The target is a putative quinol monooxygenase from Altererythrobacter.

Target sequence: MIIVMGYIGLPAAEQDKAMEAISALVSATRQEVGCISYSFARDLLDPDIVRISEEWASEDALKAHGQQPHMAEFGKVAATLGITARALNRYVAGDGVPI

Starting nanobody, numbered sequentially along the chain: QVQLQESGGGSVQAGGSLRLSCVASGSTSGINDMDWYRQAPGKQRELVAGIWSEYFLVYGDFVKGRFTISRDNAKNTVYLQMDSLKPEDTAVYYCAADQQLSRDDVYRYWGHGTQVTVSS

This is the structural model for those sequences.
Amino acid sequence: MIIVMGYIGLPAAEQDKAMEAISALVSATRQEVGCISYSFARDLLDPDIVRISEEWASEDALKAHGQQPHMAEFGKVAATLGITARALNRYVAGDGVPI
Amino acid sequence: QVQLQESGGGSVQAGGSLRLSCVASGSTSGINDMDWYRQAPGKQRELVAGIWSEYFLVYGDFVKGRFTISRDNAKNTVYLQMDSLKPEDTAVYYCAADQQLSRDDVYRYWGHGTQVTVSS
């Protein structure tokens, strides 16, 4: 399993503009083969940070995700946003265990 | 620190092609994202293309499939293949890179730019 987690810097003033595009991206991504979970969330303590969390069944599933039409559509919107930082990592992980 | 050096700019006739290159040197560990921006005189700098986390390609709307970004991780090099060039593509093209040193330490670096001139 692959975990992706981190954040982007997205000025609070740009977030409303991005909301429809983010909703479309998340909804379509959750239907992809090998997508276990996919979420964007506002950081409660830093209004200019959007936290991203993803779980993918395999490296191939994550690679295929980068090639989806909804990723290309979001990329067009992302190009117009004032994204200030991108800090994402991927991790090879075993099965999750409830804690 | 990271230094970025662009090359491959120049003059070309409309409809022509150019391939830009950007080599990252110095302390390059943690460079996850590389981008191309452009700036024409009197205009704001705009994103042309980005390759983010190896899996996510971003293109400015004006690109319309004419440009392709690619990356050679072994050479710390990002490329921009520019086809079907138009006079409105005339600008200085800048390479940018984001380096993540820790979960909370992210730095952005810029190249000095390379001129692209497209004549009618």

Every structure and binding effect described here is a computational prediction rather than a measurement.

The binder bearing T to I at position 28, N to Q at position 32 and F to Y at position 56 is predicted to perform far below its parent, the starting design. In the parent, T28 makes no lasting contact, N32 grazes target L88, and F56 in CDR2 rests against target M71, F74 and G75. The variant cannot be placed reliably on the target, so its contacts offer no explanation.

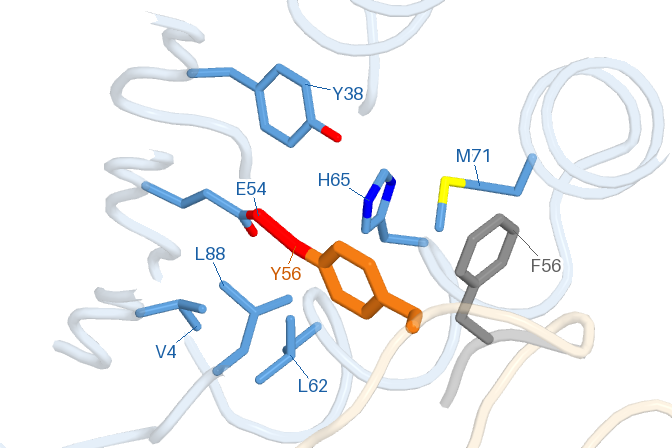
F to Y at binder position 56 is shown near target L62, H65 and M71, with the old side chain gray, the new one orange and target residues blue. Here and below, any dashes link polar atoms that lie close in one sampled model; the discussion ignores those that don't recur across predictions.

The sequence containing S to L at position 53, F to Y at position 56 and V to T at position 106 is predicted to bind far more loosely than the parent. S53 originally brushes target L88, while V106 in CDR3 lies against target A87. Threonine makes that nonpolar contact site more polar, but no dependable pose emerges to show whether this matters.

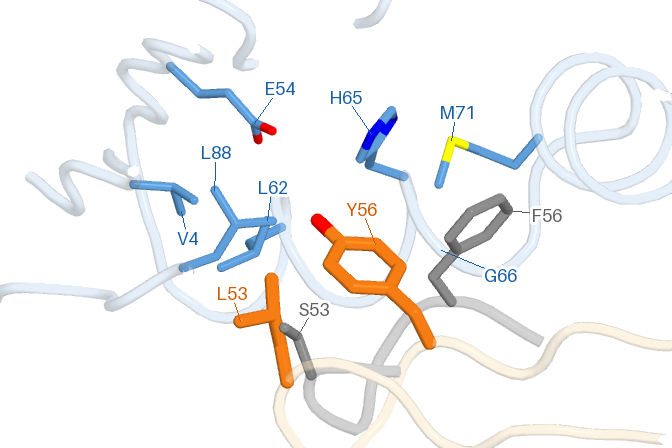
F to Y at position 56 and S to L at position 53 appear with target L62, M71 and L88.

The pair N to Q at position 32 and F to Y at position 56 is classed as strongly affinity-reducing in the prediction. The binding mode is again unresolved, so the first trial's result does not require I28. All the variants so far add a hydroxyl to the ring at position 56, though never as the sole change.

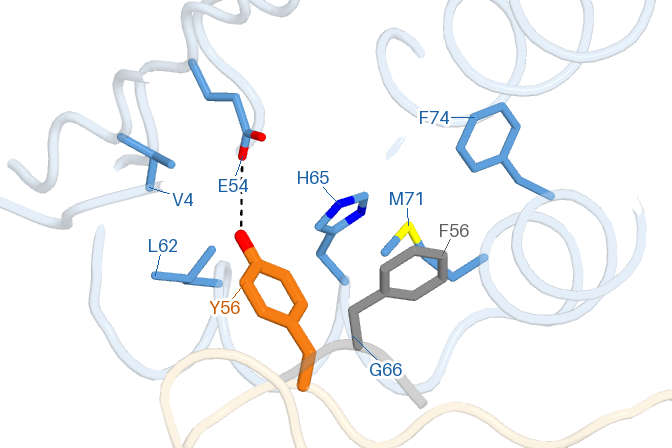
F to Y at position 56 is drawn beside target G66, M71 and F74.

Next to the parent, the variant with N to Q at position 32, L to D at position 57 and D to M at position 98 is predicted to bind better. M98 in CDR3 trades a salt bridge with target R86 for nonpolar contact with A85 on the same strand. Q32 lightly touches target R86, L88 and N89, and position 57 stays out of steady contact. Binder W52 gains a backbone hydrogen bond to R86, while binder D35 loses its salt bridge there. Close fit against this strand may matter more than charge pairing. This variant becomes the parent, the best design so far and the basis for further substitutions.

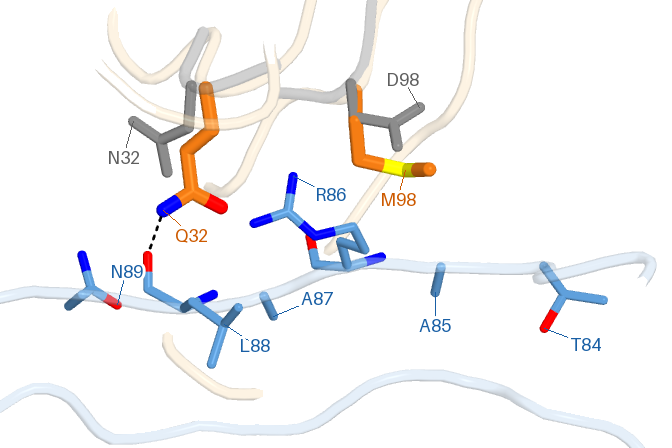
D to M at position 98 and N to Q at position 32 are shown along target T84 to N89.

With E to I at position 54, F to Y at position 56 and D to N at position 104, the binder is expected to grip far more loosely than the parent. Binder E54 forms a salt bridge with target R90, albeit near the like-charged target E59, and isoleucine cannot keep that bridge. F56 contacts target M71, and D104 grazes target Y7. The new pose is too uncertain to identify a cause.

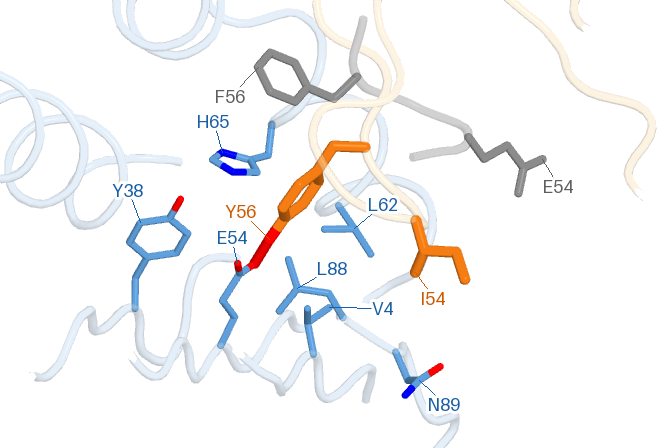
F to Y at position 56 and E to I at position 54 appear with target L62, H65 and L88.

With the parent as baseline, Y to S at position 59 and D to L at position 104 lower predicted affinity. The small serine still skims target K76 and A79 but no longer G75, and L104 loses the faint contact with target Y7. Such marginal changes do not clearly explain the decline, and the parent is retained.

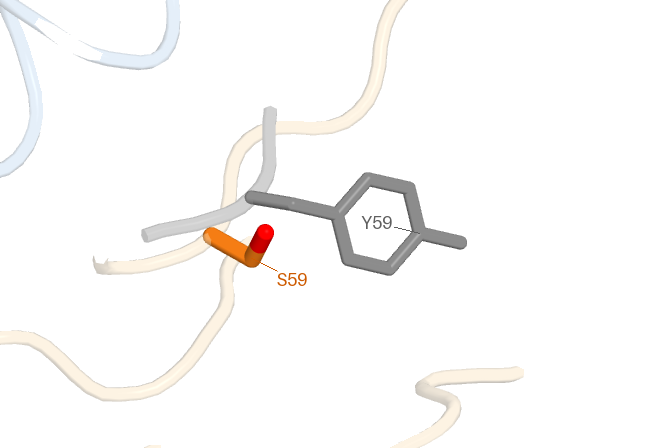
Y to S at binder position 59 is shown with no target residue close enough to draw.

The binder bearing D to A at position 33 and Y to W at position 55 is predicted to outperform the parent by a wide margin. A33 in CDR1 gives up a salt bridge with target R86, and neighbouring Q32 now settles against target R86, A87 and L88. W55 in CDR2 loses the tyrosine's hydrogen bond to target E59, but covers E59, L62 and K63 and extends to R90. Its broad ring plausibly suits the hydrocarbon portions of these side chains, although the substitutions cannot be credited separately. Both are carried forward.

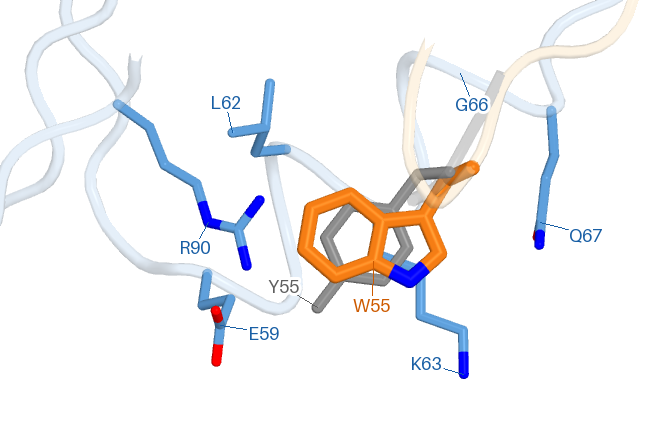
Y to W at position 55 is shown among target E59, L62, K63 and R90.

The sequence containing F to M at position 56, V to E at position 106 and R to P at position 108 is predicted to bind much more loosely. M56 keeps contact with target M71, but the charged E106 abandons the valine's contacts with target Y7 and A85. Proline cannot donate the hydrogen bond that R108 makes to the target I83 backbone. The pose shifts and W55 leaves target E59 and R90, suggesting that these CDR3 contacts help position the whole binder.

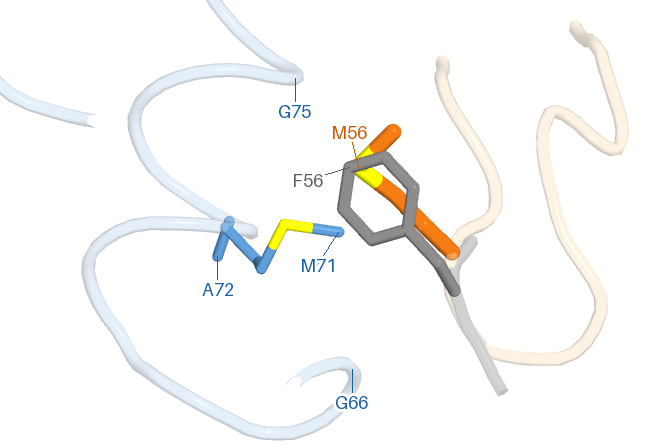
F to M at position 56 is drawn with target G66, M71 and G75.

The combination of Q to L at position 32, M to Y at position 98 and R to W at position 103 is predicted to be strongly affinity-reducing. In the parent, Q32 hydrogen-bonds to target N89 and the L88 backbone, which a leucine side chain cannot do. M98 lies along target T84 to R86, and R103 bonds to target Y91. Lost polar partners and added bulk are plausible causes, but the variant has no trustworthy pose.

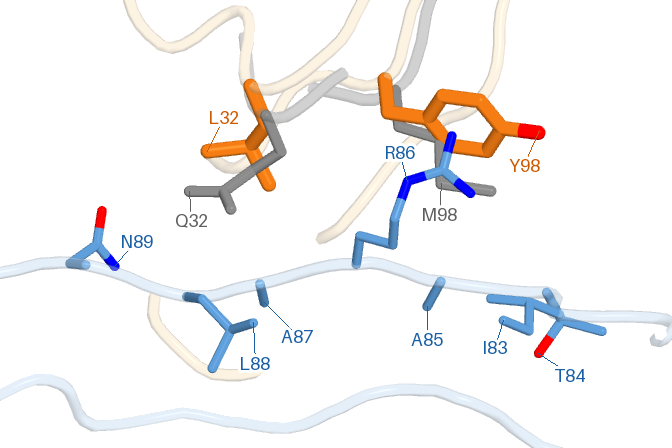
Q to L at position 32 and M to Y at position 98 are overlaid on the parent's pose beside target I83 to N89.

Compared with the parent, the variant with W to F at position 55, R to K at position 103 and D to N at position 105 is predicted to bind worse. The smaller F55 keeps target L62 and K63 and gains a backbone hydrogen bond to Q67, but uncovers E59 and R90. K103 retains a backbone bond to target Y7 while losing the bond to Y91, and position 105 still only grazes Y7. Preserving aromaticity and charge appears insufficient when reach is reduced.

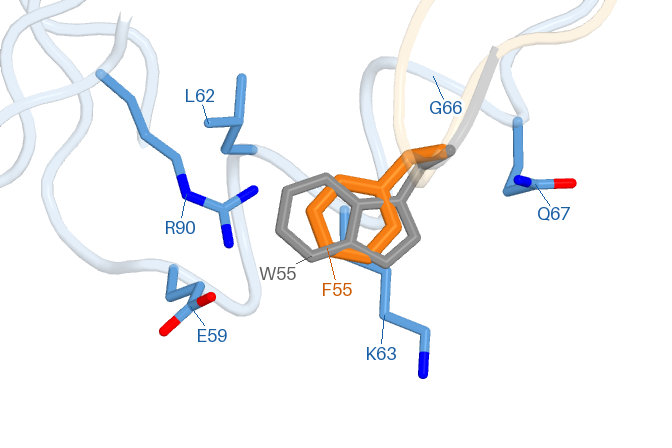
W to F at position 55 appears with target L62, K63, Q67 and R90.

Once F to Y at position 56, Y to L at position 59 and D to N at position 105 are made, the expected grip is far looser. In the parent, F56 meets target M71, while Y59 and D105 make only glancing contacts. No reliable arrangement is found for the variant, leaving the loss unexplained.

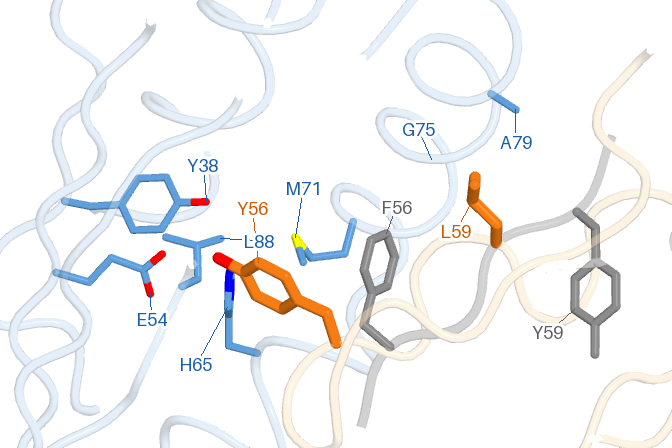
F to Y at position 56 and Y to L at position 59 are overlaid on the parent's pose near target M71, G75 and A79.

Relative to the parent, Q to N at position 32, W to Y at position 55 and M to D at position 98 sharply lower predicted affinity. These reversions restore the hydrogen bond from Y55 to target E59 and the salt bridge from D98 to target R86. However, Y55 misses target R90, D98 loses the nonpolar strand contacts, and the shorter N32 bonds only to the R86 backbone. The recovered polar interactions apparently do not repay the lost coverage.

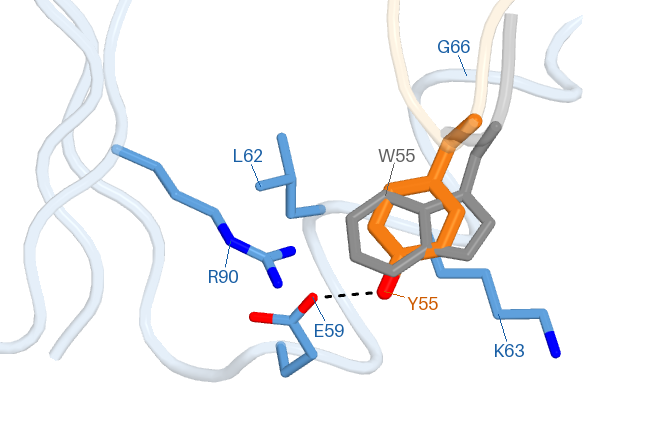
W to Y at position 55 is shown beside target E59, L62 and K63.

The binder bearing A to T at position 33, F to Y at position 56 and D to S at position 105 is predicted to outperform the parent. T33 rests against target R86, which alanine only brushed, and S105 remains marginal near target Y7. Y56 keeps target M71, adds G66 and hydrogen-bonds to the backbone of M71 and G75. Binder D61 also gains a salt bridge with target K76. Since tyrosine at position 56 accompanied large losses earlier, its value seems to depend on the accompanying residues. This variant becomes the parent.

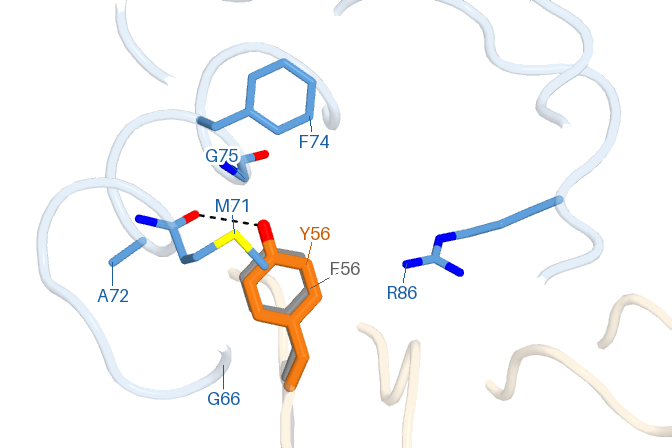
F to Y at position 56 is drawn with target G66, M71, F74 and G75.

The sequence containing Y to F at position 59 and R to Y at position 108 is predicted to bind far more loosely. Binder Y59 only skims target G75 and K76, whereas R108 bonds to the target I83 backbone. The pose is unresolved, but both replacements of R108 coincide with large losses, which suggests that its long hydrogen-bond donor is useful.

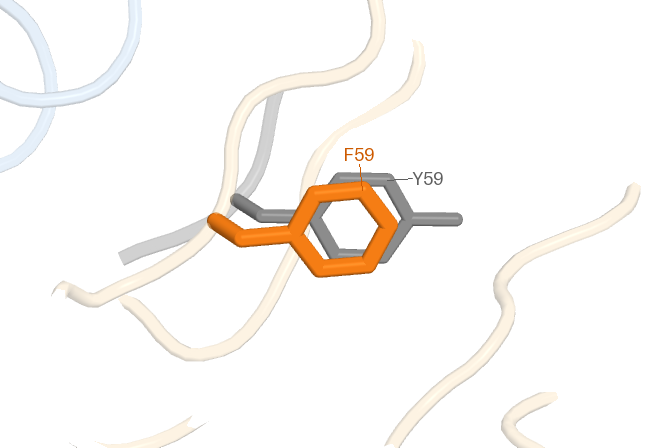
Y to F at binder position 59 is overlaid on the parent's pose, with no target residue near enough to draw.

The set of W to Y at position 55, Y to F at position 56 and M to D at position 98 is classed as strongly affinity-reducing by prediction. Y55 regains its bond to target E59 but loses R90, and F56 keeps only target M71. D98 exchanges nonpolar contact for a salt bridge and a hydrogen bond with target R86, while binder Q32 loses its bond to target N89. Charge pairing again seems a poor replacement for surface contact.

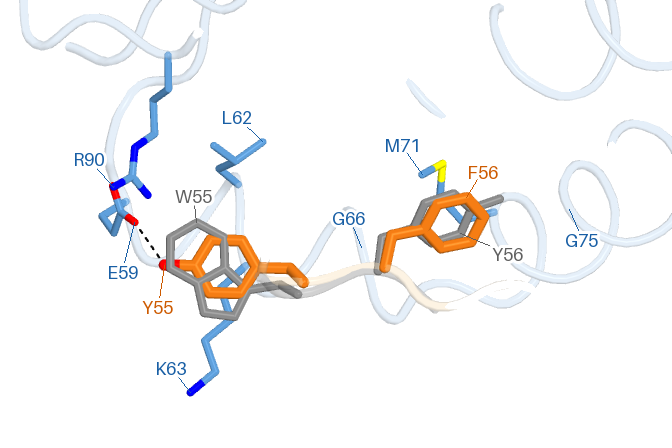
W to Y at position 55 and Y to F at position 56 appear with target E59, L62, K63 and M71.

Next to the parent, the variant with Y to W at position 56 and M to R at position 98 is predicted to bind much worse. W56 adds nonpolar contact with target F74 and G75 but loses the G75 hydrogen bond. R98 keeps target A85 and bonds to the I83 backbone, yet leaves T84 and R86. Binder Q32 and R103 lose their bonds to target N89 and Y91, respectively. A positive charge near target R86 may be unfavorable, though the larger ring could also disturb the fit.

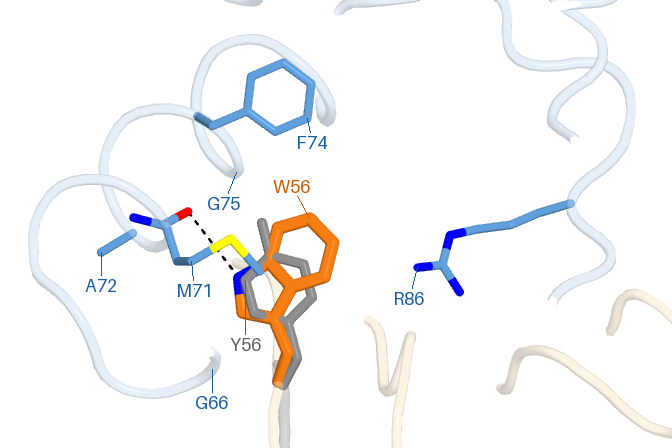
Y to W at position 56 is shown against target G66, M71, F74 and G75.

With T to K at position 33, W to F at position 52 and Y to K at position 56, a far looser grip is expected. In the parent, W52 spans target A78, I83 and R86, and T33 also meets R86. The substitutions shrink that ring, introduce a like charge near R86 and remove the aromatic contact with target M71. Without a credible pose, these remain possible causes.

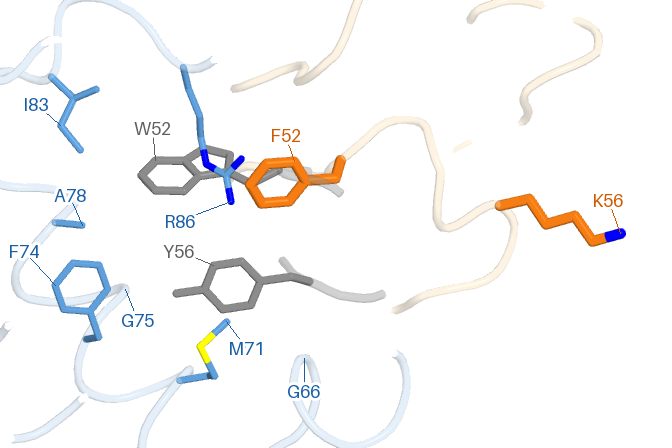
W to F at position 52 and Y to K at position 56 are overlaid on the parent's pose near target M71, A78, I83 and R86.

Against the parent, Q to S at position 32, V to A at position 58 and R to P at position 103 greatly lower predicted affinity. Serine is probably too short for the bonds Q32 makes to target L88 and N89, and alanine offers target G75 less surface than V58 does. Proline lacks the donors with which R103 can engage target Y7 and Y91. The complex is too uncertain to separate these effects.

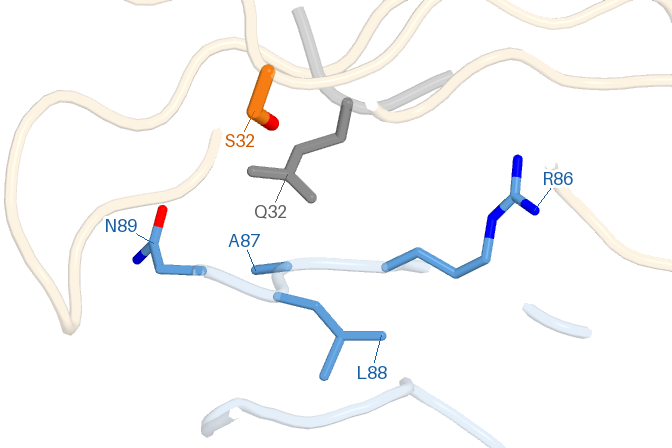
Q to S at position 32 is drawn beside target R86 to N89.

The best design overall is that of the thirteenth trial, which carries Q32, T33, W55, Y56, D57, M98 and S105. It has a confidently modelled interface and is predicted to bind far better than the starting nanobody.

Final sequence: QVQLQESGGGSVQAGGSLRLSCVASGSTSGIQTMDWYRQAPGKQRELVAGIWSEWYDVYGDFVKGRFTISRDNAKNTVYLQMDSLKPEDTAVYYCAAMQQLSRDSVYRYWGHGTQVTVSS

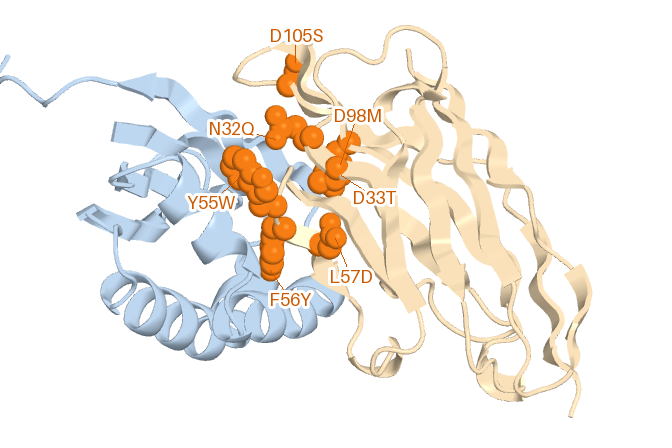
The final complex shows the target in pale blue, the binder in pale orange and the side chains that differ from the start as orange spheres.

The predictions favor a binder that covers both the target strand from T84 to Y91 and the adjoining helices, although the substitutions were only assessed in groups. Along the strand, they favor a flexible nonpolar side chain at binder position 98, a small uncharged one at 33 and glutamine at 32 to bond with target L88 and N89. Valine at 106 supplies nonpolar contact, and arginines at 103 and 108 supply hydrogen bonds. Toward the helices, they favor tryptophans at 52 and 55, and tyrosine at 56 only in a suitable context, such as alongside T33 and S105. They disfavor smaller rings at 52 and 55, prolines at 103 and 108, and charged side chains at 33, 98 and 106, even where an acidic residue could pair with target R86.